A leucine in a loop near the C terminus marks the site on Shewanella oneidensis acylphosphatase considered here. The site also takes in the N-terminal methionine and parts of two helices, and the binder is a nanobody of 118 residues. All structures and binding effects described here come from computation, not measurement.

Target sequence: MKRVLIKLTGKVQGVGCRRTTLAKARVLGVTGYVTNCVDGSVEVLAQGSHVAVDNLIAWCQAGVPCTVGLRVDVEEYQGDDIYLDFSIVR

Starting nanobody: EVQLVESGGGVVQPGRSLRLSCAASGFTLSDFISHWVRQAPGKGLEWIGNIFMDGEIPYNPSLKSLVTISRDDSTNTLYLQMNSLRAEDTAIYYCARAGSVETPGYYWGKGTLVTVSS

Residues are numbered sequentially along each chain, not by an antibody scheme.

The first mutant carries S100G in CDR3, where Ser100 only grazes the target's Arg26. Bearing this substitution, the binder is predicted to bind more strongly than the starting design. Glycine also makes little contact, but neighbouring Val101 now rests against the target's Arg26 and Val27, perhaps because a more flexible backbone lets the loop settle onto the helix. The mutation is kept.

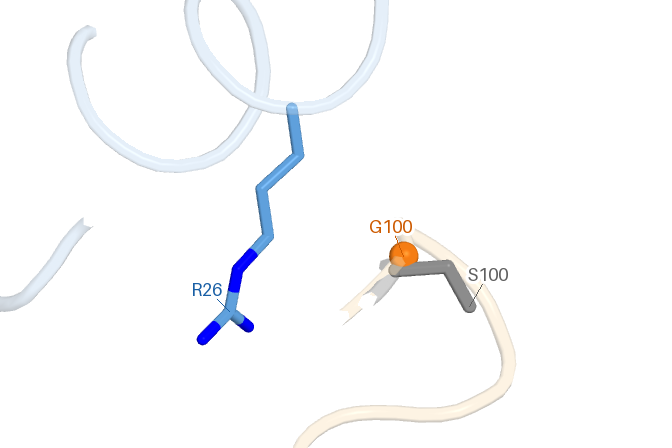
S100G beside target Arg26, with the old side chain in gray, the new residue in orange and the target in blue. Each close-up shows one of several predicted models, with close polar atoms joined by dashes; a bond that most other predictions lack is treated as absent in the text.

S34M and M53L come together: Ser34 in CDR1 has no lasting contact with the target, while Met53 in CDR2 lies against target Gly29. Should the binder carry both, its predicted affinity will rise. Met34 makes no steady contact either, and Leu53 still covers Gly29, so the contacts do not explain the gain or assign it to either mutation. Both are carried forward.

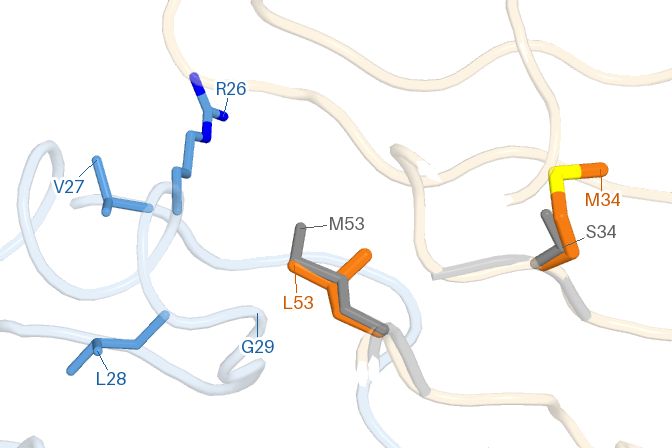
M53L and S34M, with target residues Arg26 to Gly29.

E56T replaces a CDR2 glutamate that lies against target Ser49 and hydrogen-bonds to target His50 and to the backbone of Met1 and His50. The E56T variant is modelled to bind far worse than the best design so far. No reliable bound arrangement emerges. Threonine is shorter and uncharged, and probably cannot reach the same partners. Glu56 stays.

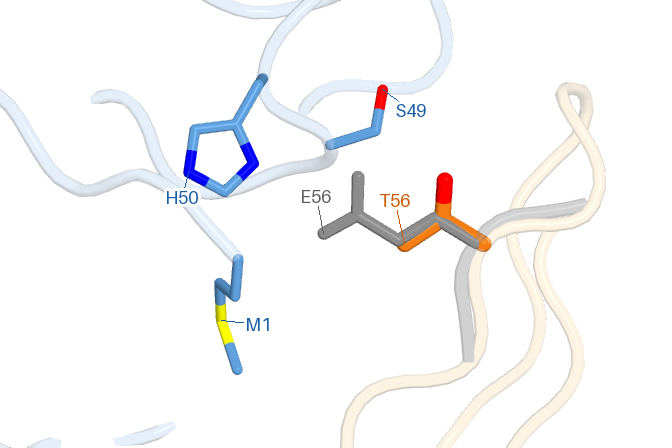
E56T laid onto the earlier design's pose, with target Met1, Ser49 and His50.

Also in CDR2, P58M changes a proline that rests on the target's Met1. If P58M is introduced, binding is expected to weaken greatly. The binder can no longer be placed with confidence. The compact proline ring may both fit against Met1 and hold the backbone in shape, and it is retained.

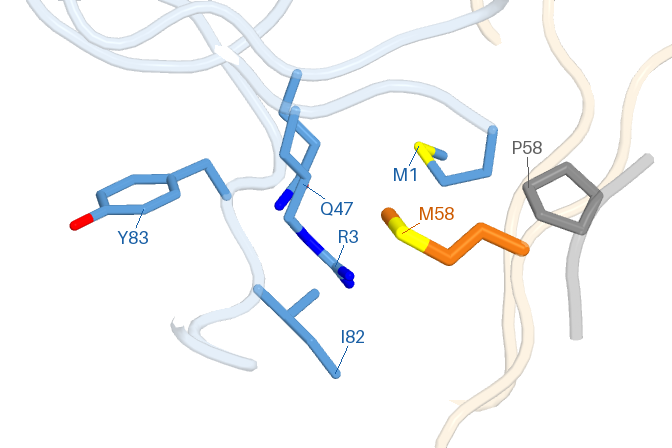
P58M, with target Met1, Arg3, Gln47, Ile82 and Tyr83.

H35F alters a CDR1 histidine that touches target Leu84 and hydrogen-bonds to its backbone. The H35F variant should, by prediction, bind far less tightly than the best design so far. Its position on the target is uncertain. Phenylalanine keeps a flat ring but lacks the nitrogens needed for that hydrogen bond, a likely reason for the loss. His35 stays.

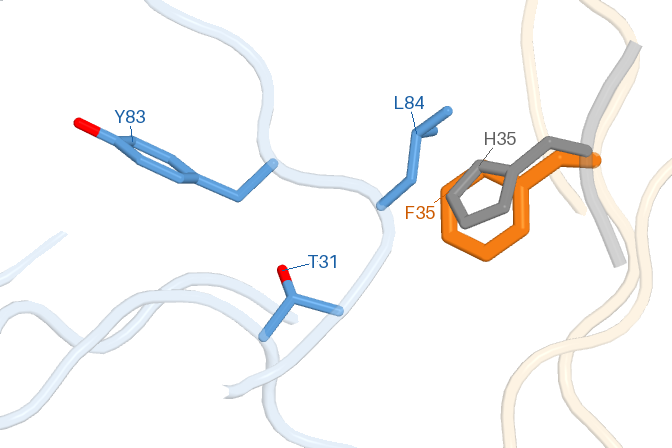
H35F, with target Thr31, Tyr83 and Leu84.

A98Y and G99H change two CDR3 residues that meet target Asp85, Ala98 by packing and Gly99 through a backbone hydrogen bond. Bearing these substitutions, the binder is computed to bind much less strongly. The model yields no convincing complex. There may be too little room here for a ring, although neither mutation can be singled out. Both are dropped.

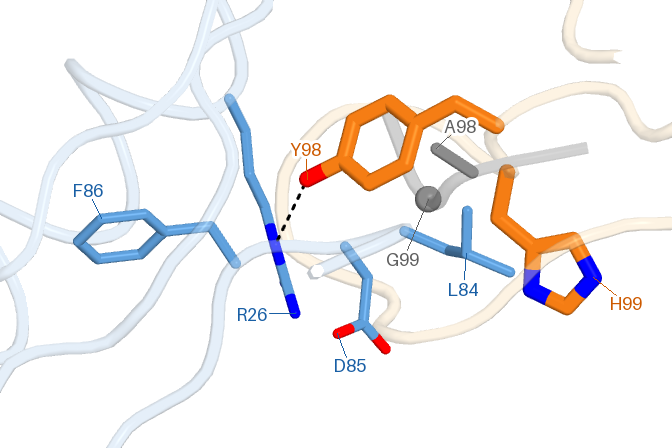
A98Y and G99H, with target Arg26, Leu84, Asp85 and Phe86.

The next mutant pairs I33V in CDR1 with Y106S in CDR3. In the best design so far, Ile33 touches target Gly29 and Tyr106 leans on target Asp85. Should the binder carry this pair, its affinity is predicted to rise. Val33 keeps the Gly29 contact, and Ser106 hydrogen-bonds to Asp85 through its backbone. A carboxylate plausibly prefers this polar partner to an aromatic ring, but the valine may contribute too. Both mutations are kept.

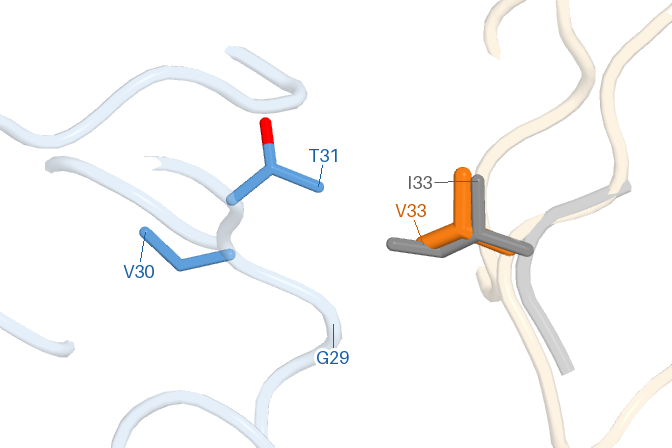
I33V, with target Gly29, Val30 and Thr31.

F52T and G100Y involve two loops. Phe52 in CDR2 spans the target's Met1, Gly48 and Ser49, while the backbone of Gly100 by now hydrogen-bonds to target Arg26. This variant is predicted to bind far worse. Its docking is too uncertain to show new contacts, and the cause could be the ring removed at 52, the ring added at 100, or both. Neither is adopted.

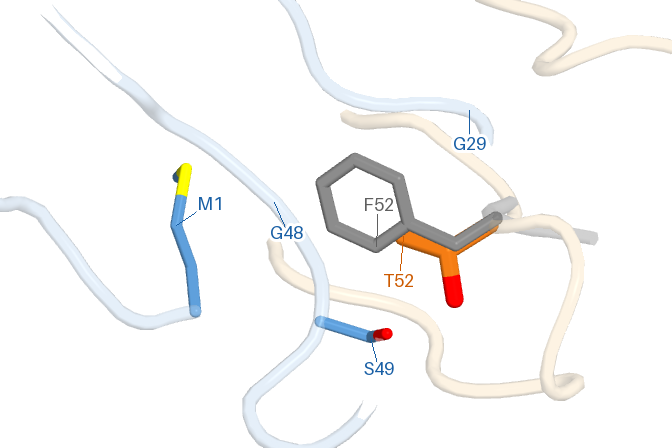
F52T laid onto the earlier design's pose, with target Met1, Gly29, Gly48 and Ser49.

G99P and V101D fall in CDR3, where the Gly99 backbone bonds to target Asp85 and Val101 sits against target Arg26 and Val27. If both are introduced, modelled binding will weaken sharply. Pro99 touches Arg26 and Asp85, but the backbone bonds from binder positions 99 and 106 to Asp85 are gone, and Asp101 touches only Val27. Proline has no amide hydrogen to donate, and aspartate is a poor partner for valine, so either could be responsible. The pair is set aside.

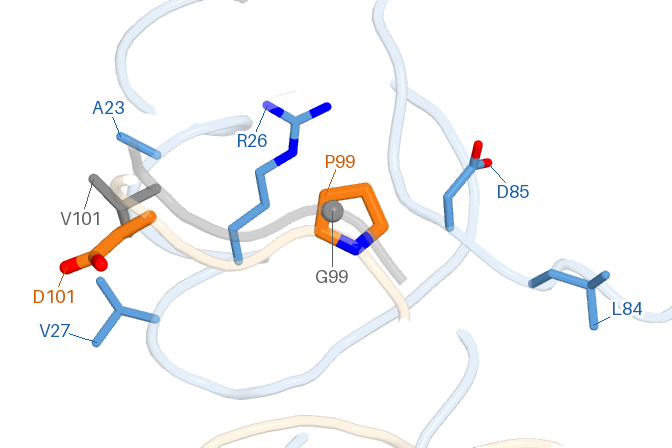
V101D and G99P, with target Ala23, Arg26, Val27, Leu84 and Asp85.

V33A and L53F change the two binder residues that cover target Gly29. This variant is expected to bind far less tightly than the best design so far. Ala33 loses steady contact, and Phe53 moves to target Leu28. The binder's Ala98, Gly99 and Ser106 gain contacts with target Leu84, but the hydrogen bonds from His35 to Leu84 and from Gly99 to Asp85 disappear, as does the packing of Val101 against Arg26. Uncovering Gly29 seems to shift the wider interface. Neither mutation is kept.

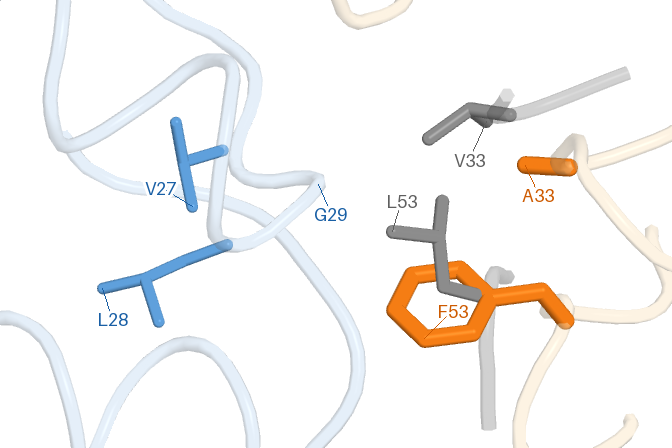
L53F and V33A, with target Val27, Leu28 and Gly29.

L53F is next combined with G100S, replacing the leucine over target Gly29 and the glycine bonded to target Arg26. Bearing these substitutions, the binder is predicted to bind much less strongly. Phe53 reaches both Leu28 and Gly29, and Val101 adds target Ala23, but Ser100 only brushes Arg26. The lost hydrogen bond may outweigh the added packing, which fits the earlier preference for glycine at 100. The pair is discarded.

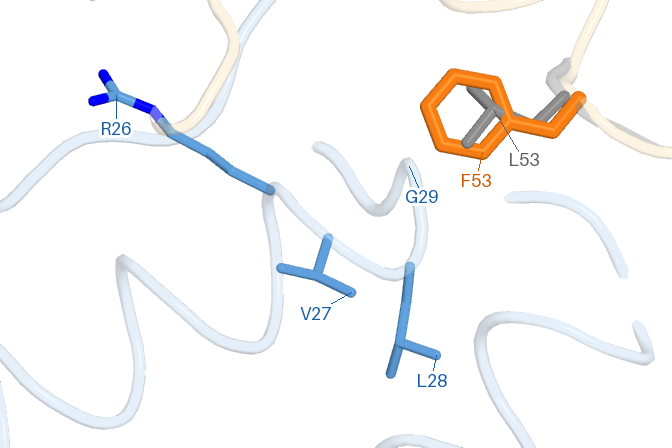
L53F, with target Arg26, Val27, Leu28 and Gly29.

H35W and P58I replace the histidine bonded to the backbone of target Leu84 and the proline against target Met1. Should the binder carry both, its computed affinity will fall steeply. No dependable binding mode is found. As with the single mutations at these positions, larger nonpolar groups seem unable to stand in for the original residues, which stay.

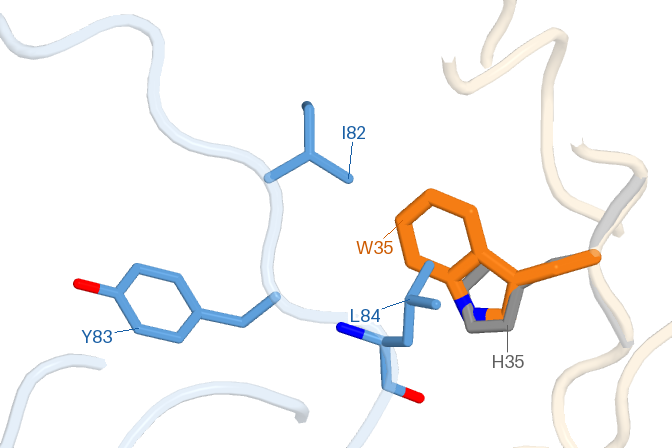
H35W laid onto the earlier design's pose, with target Ile82, Tyr83 and Leu84.

G100E and S106R put charges into CDR3, where the backbones of Gly100 and Ser106 bond to target Arg26 and Asp85, respectively. The variant is modelled to bind worse. Although each new charge is opposite to that of the old partner, no salt bridge appears: Glu100 hardly meets Arg26, and Arg106 has no persistent contact. These target residues appear better served by a closely approaching backbone. Neither mutation is retained.

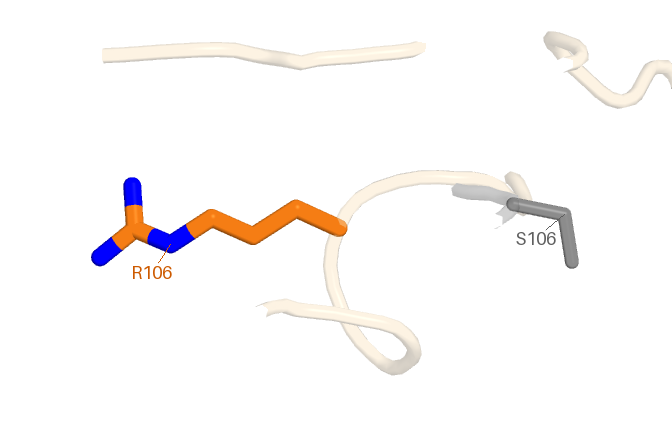
S106R, with the old binder laid onto the new pose and no target residue near enough to draw.

F52N puts a small polar amide in place of the ring that spans target Met1, Gly48 and Ser49. If F52N is introduced, binding is predicted to weaken greatly. The complex is left poorly defined, probably because asparagine cannot supply the same broad nonpolar face. Phe52 stays.

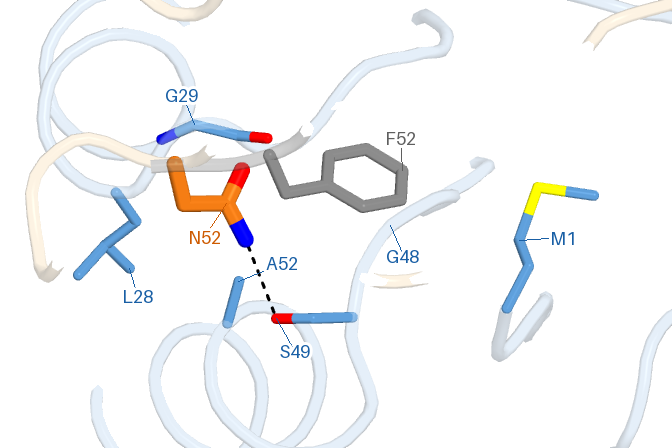
F52N, with target Met1, Leu28, Gly29, Gly48, Ser49 and Ala52.

Another mutant joins F32Y to L53F. Phe32 in CDR1 makes no steady contact, and Leu53 covers target Gly29. This variant is expected to bind less tightly than the best design so far. Tyr32 also has no steady contact, while Phe53 touches target Leu28 and Gly29. Every mutant with Phe53 fares worse, suggesting that leucine fits better, although L53F is never tested alone. The pair is dropped.

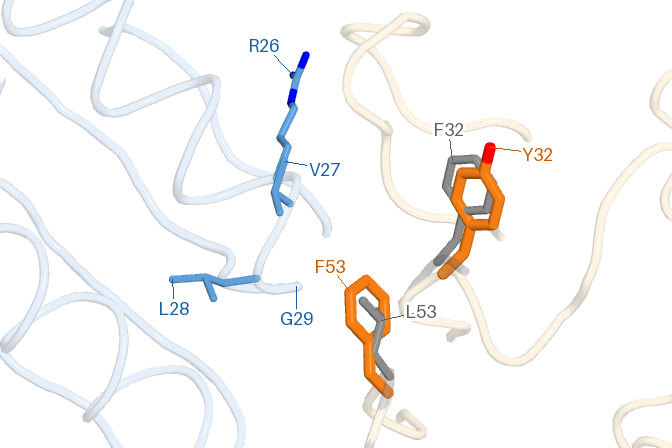
L53F and F32Y, with target residues Arg26 to Gly29.

F52T now appears by itself, again replacing the ring against target Met1, Gly48 and Ser49. Bearing this substitution, the binder is computed to bind far less strongly. No trustworthy placement results. F52T is thus enough for a large loss without G100Y, and its agreement with F52N suggests that this surface needs a large nonpolar side chain. Phe52 is retained.

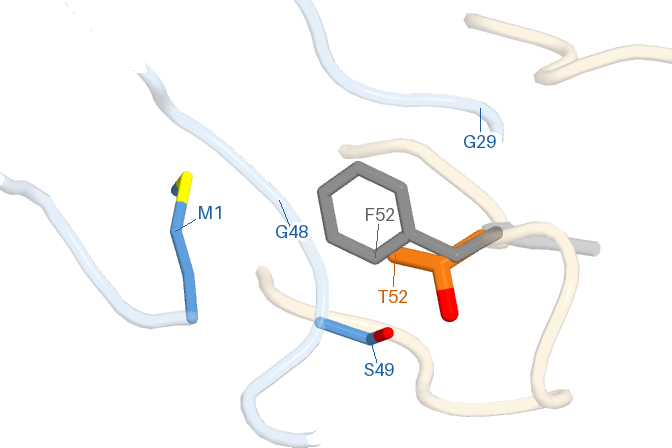
F52T alone, laid onto the earlier design's pose, with target Met1, Gly29, Gly48 and Ser49.

E56D and P58N alter the glutamate bonded to target Met1 and His50 and the proline resting on Met1. Should the binder carry both, its predicted affinity will fall sharply. The model again settles on no clear complex. Aspartate keeps the charge but is one carbon shorter, so reach may matter, though losing the proline could account for the result by itself. Neither mutation is kept.

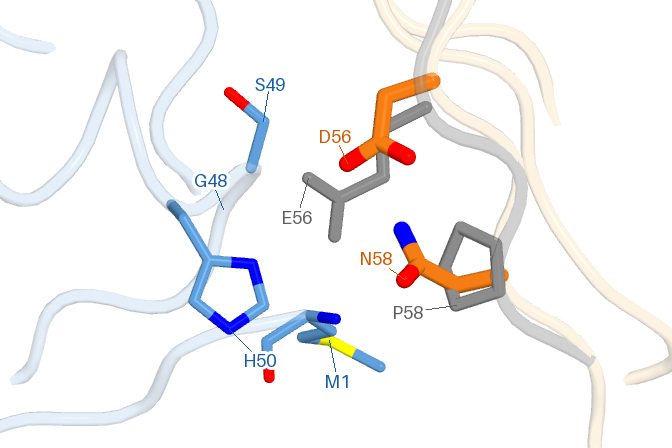
E56D and P58N laid onto the earlier design's pose, with target Met1, Gly48, Ser49 and His50.

The best design overall carries I33V, S34M, M53L, S100G and Y106S. It is predicted to bind far better than the starting nanobody, and its interface is modelled with confidence.

Final sequence: EVQLVESGGGVVQPGRSLRLSCAASGFTLSDFVMHWVRQAPGKGLEWIGNIFLDGEIPYNPSLKSLVTISRDDSTNTLYLQMNSLRAEDTAIYYCARAGGVETPGSYWGKGTLVTVSS

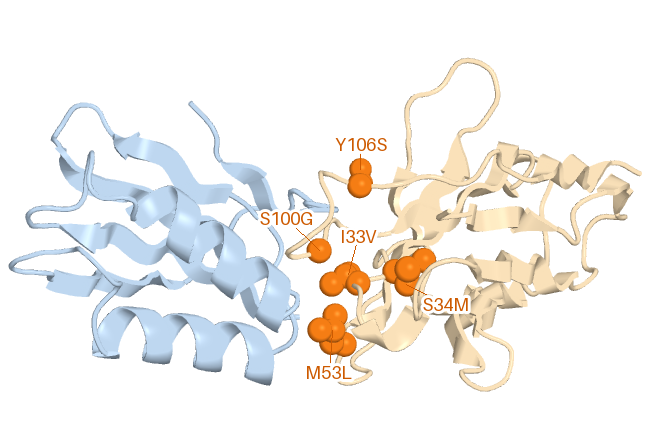
The whole final complex, with the target in pale blue, the binder in pale orange and the side chains that differ from the start as orange spheres.

Around the target's Met1 and Gly48 to His50, the predictions favor a broad aromatic ring at binder position 52, a long hydrogen-bonding glutamate at 56 and proline at 58. At target Leu84 they favor His35, which both packs and bonds to the backbone. A single mutation at any of these four positions brings a large predicted loss. The binder's Val37 and Trp108 also meet Leu84, Trp47 meets Met1 and Ile82, and Asp54 bonds to Ser49, though none of these is varied.

Over target Gly29, the predictions favor medium aliphatic side chains, Val33 and Leu53. In CDR3 they favor small residues, Gly99, Gly100 and Ser106, whose backbones bond to target Asp85 and Arg26, with nonpolar Val101 against the helix. The changes to avoid are small polar residues at 52, shorter side chains at 56, and replacement of His35 or Pro58. On the less direct evidence of paired mutations, the predictions also disfavor alanine at 33, phenylalanine at 53, and bulk, charge or proline at the CDR3 positions that meet the target.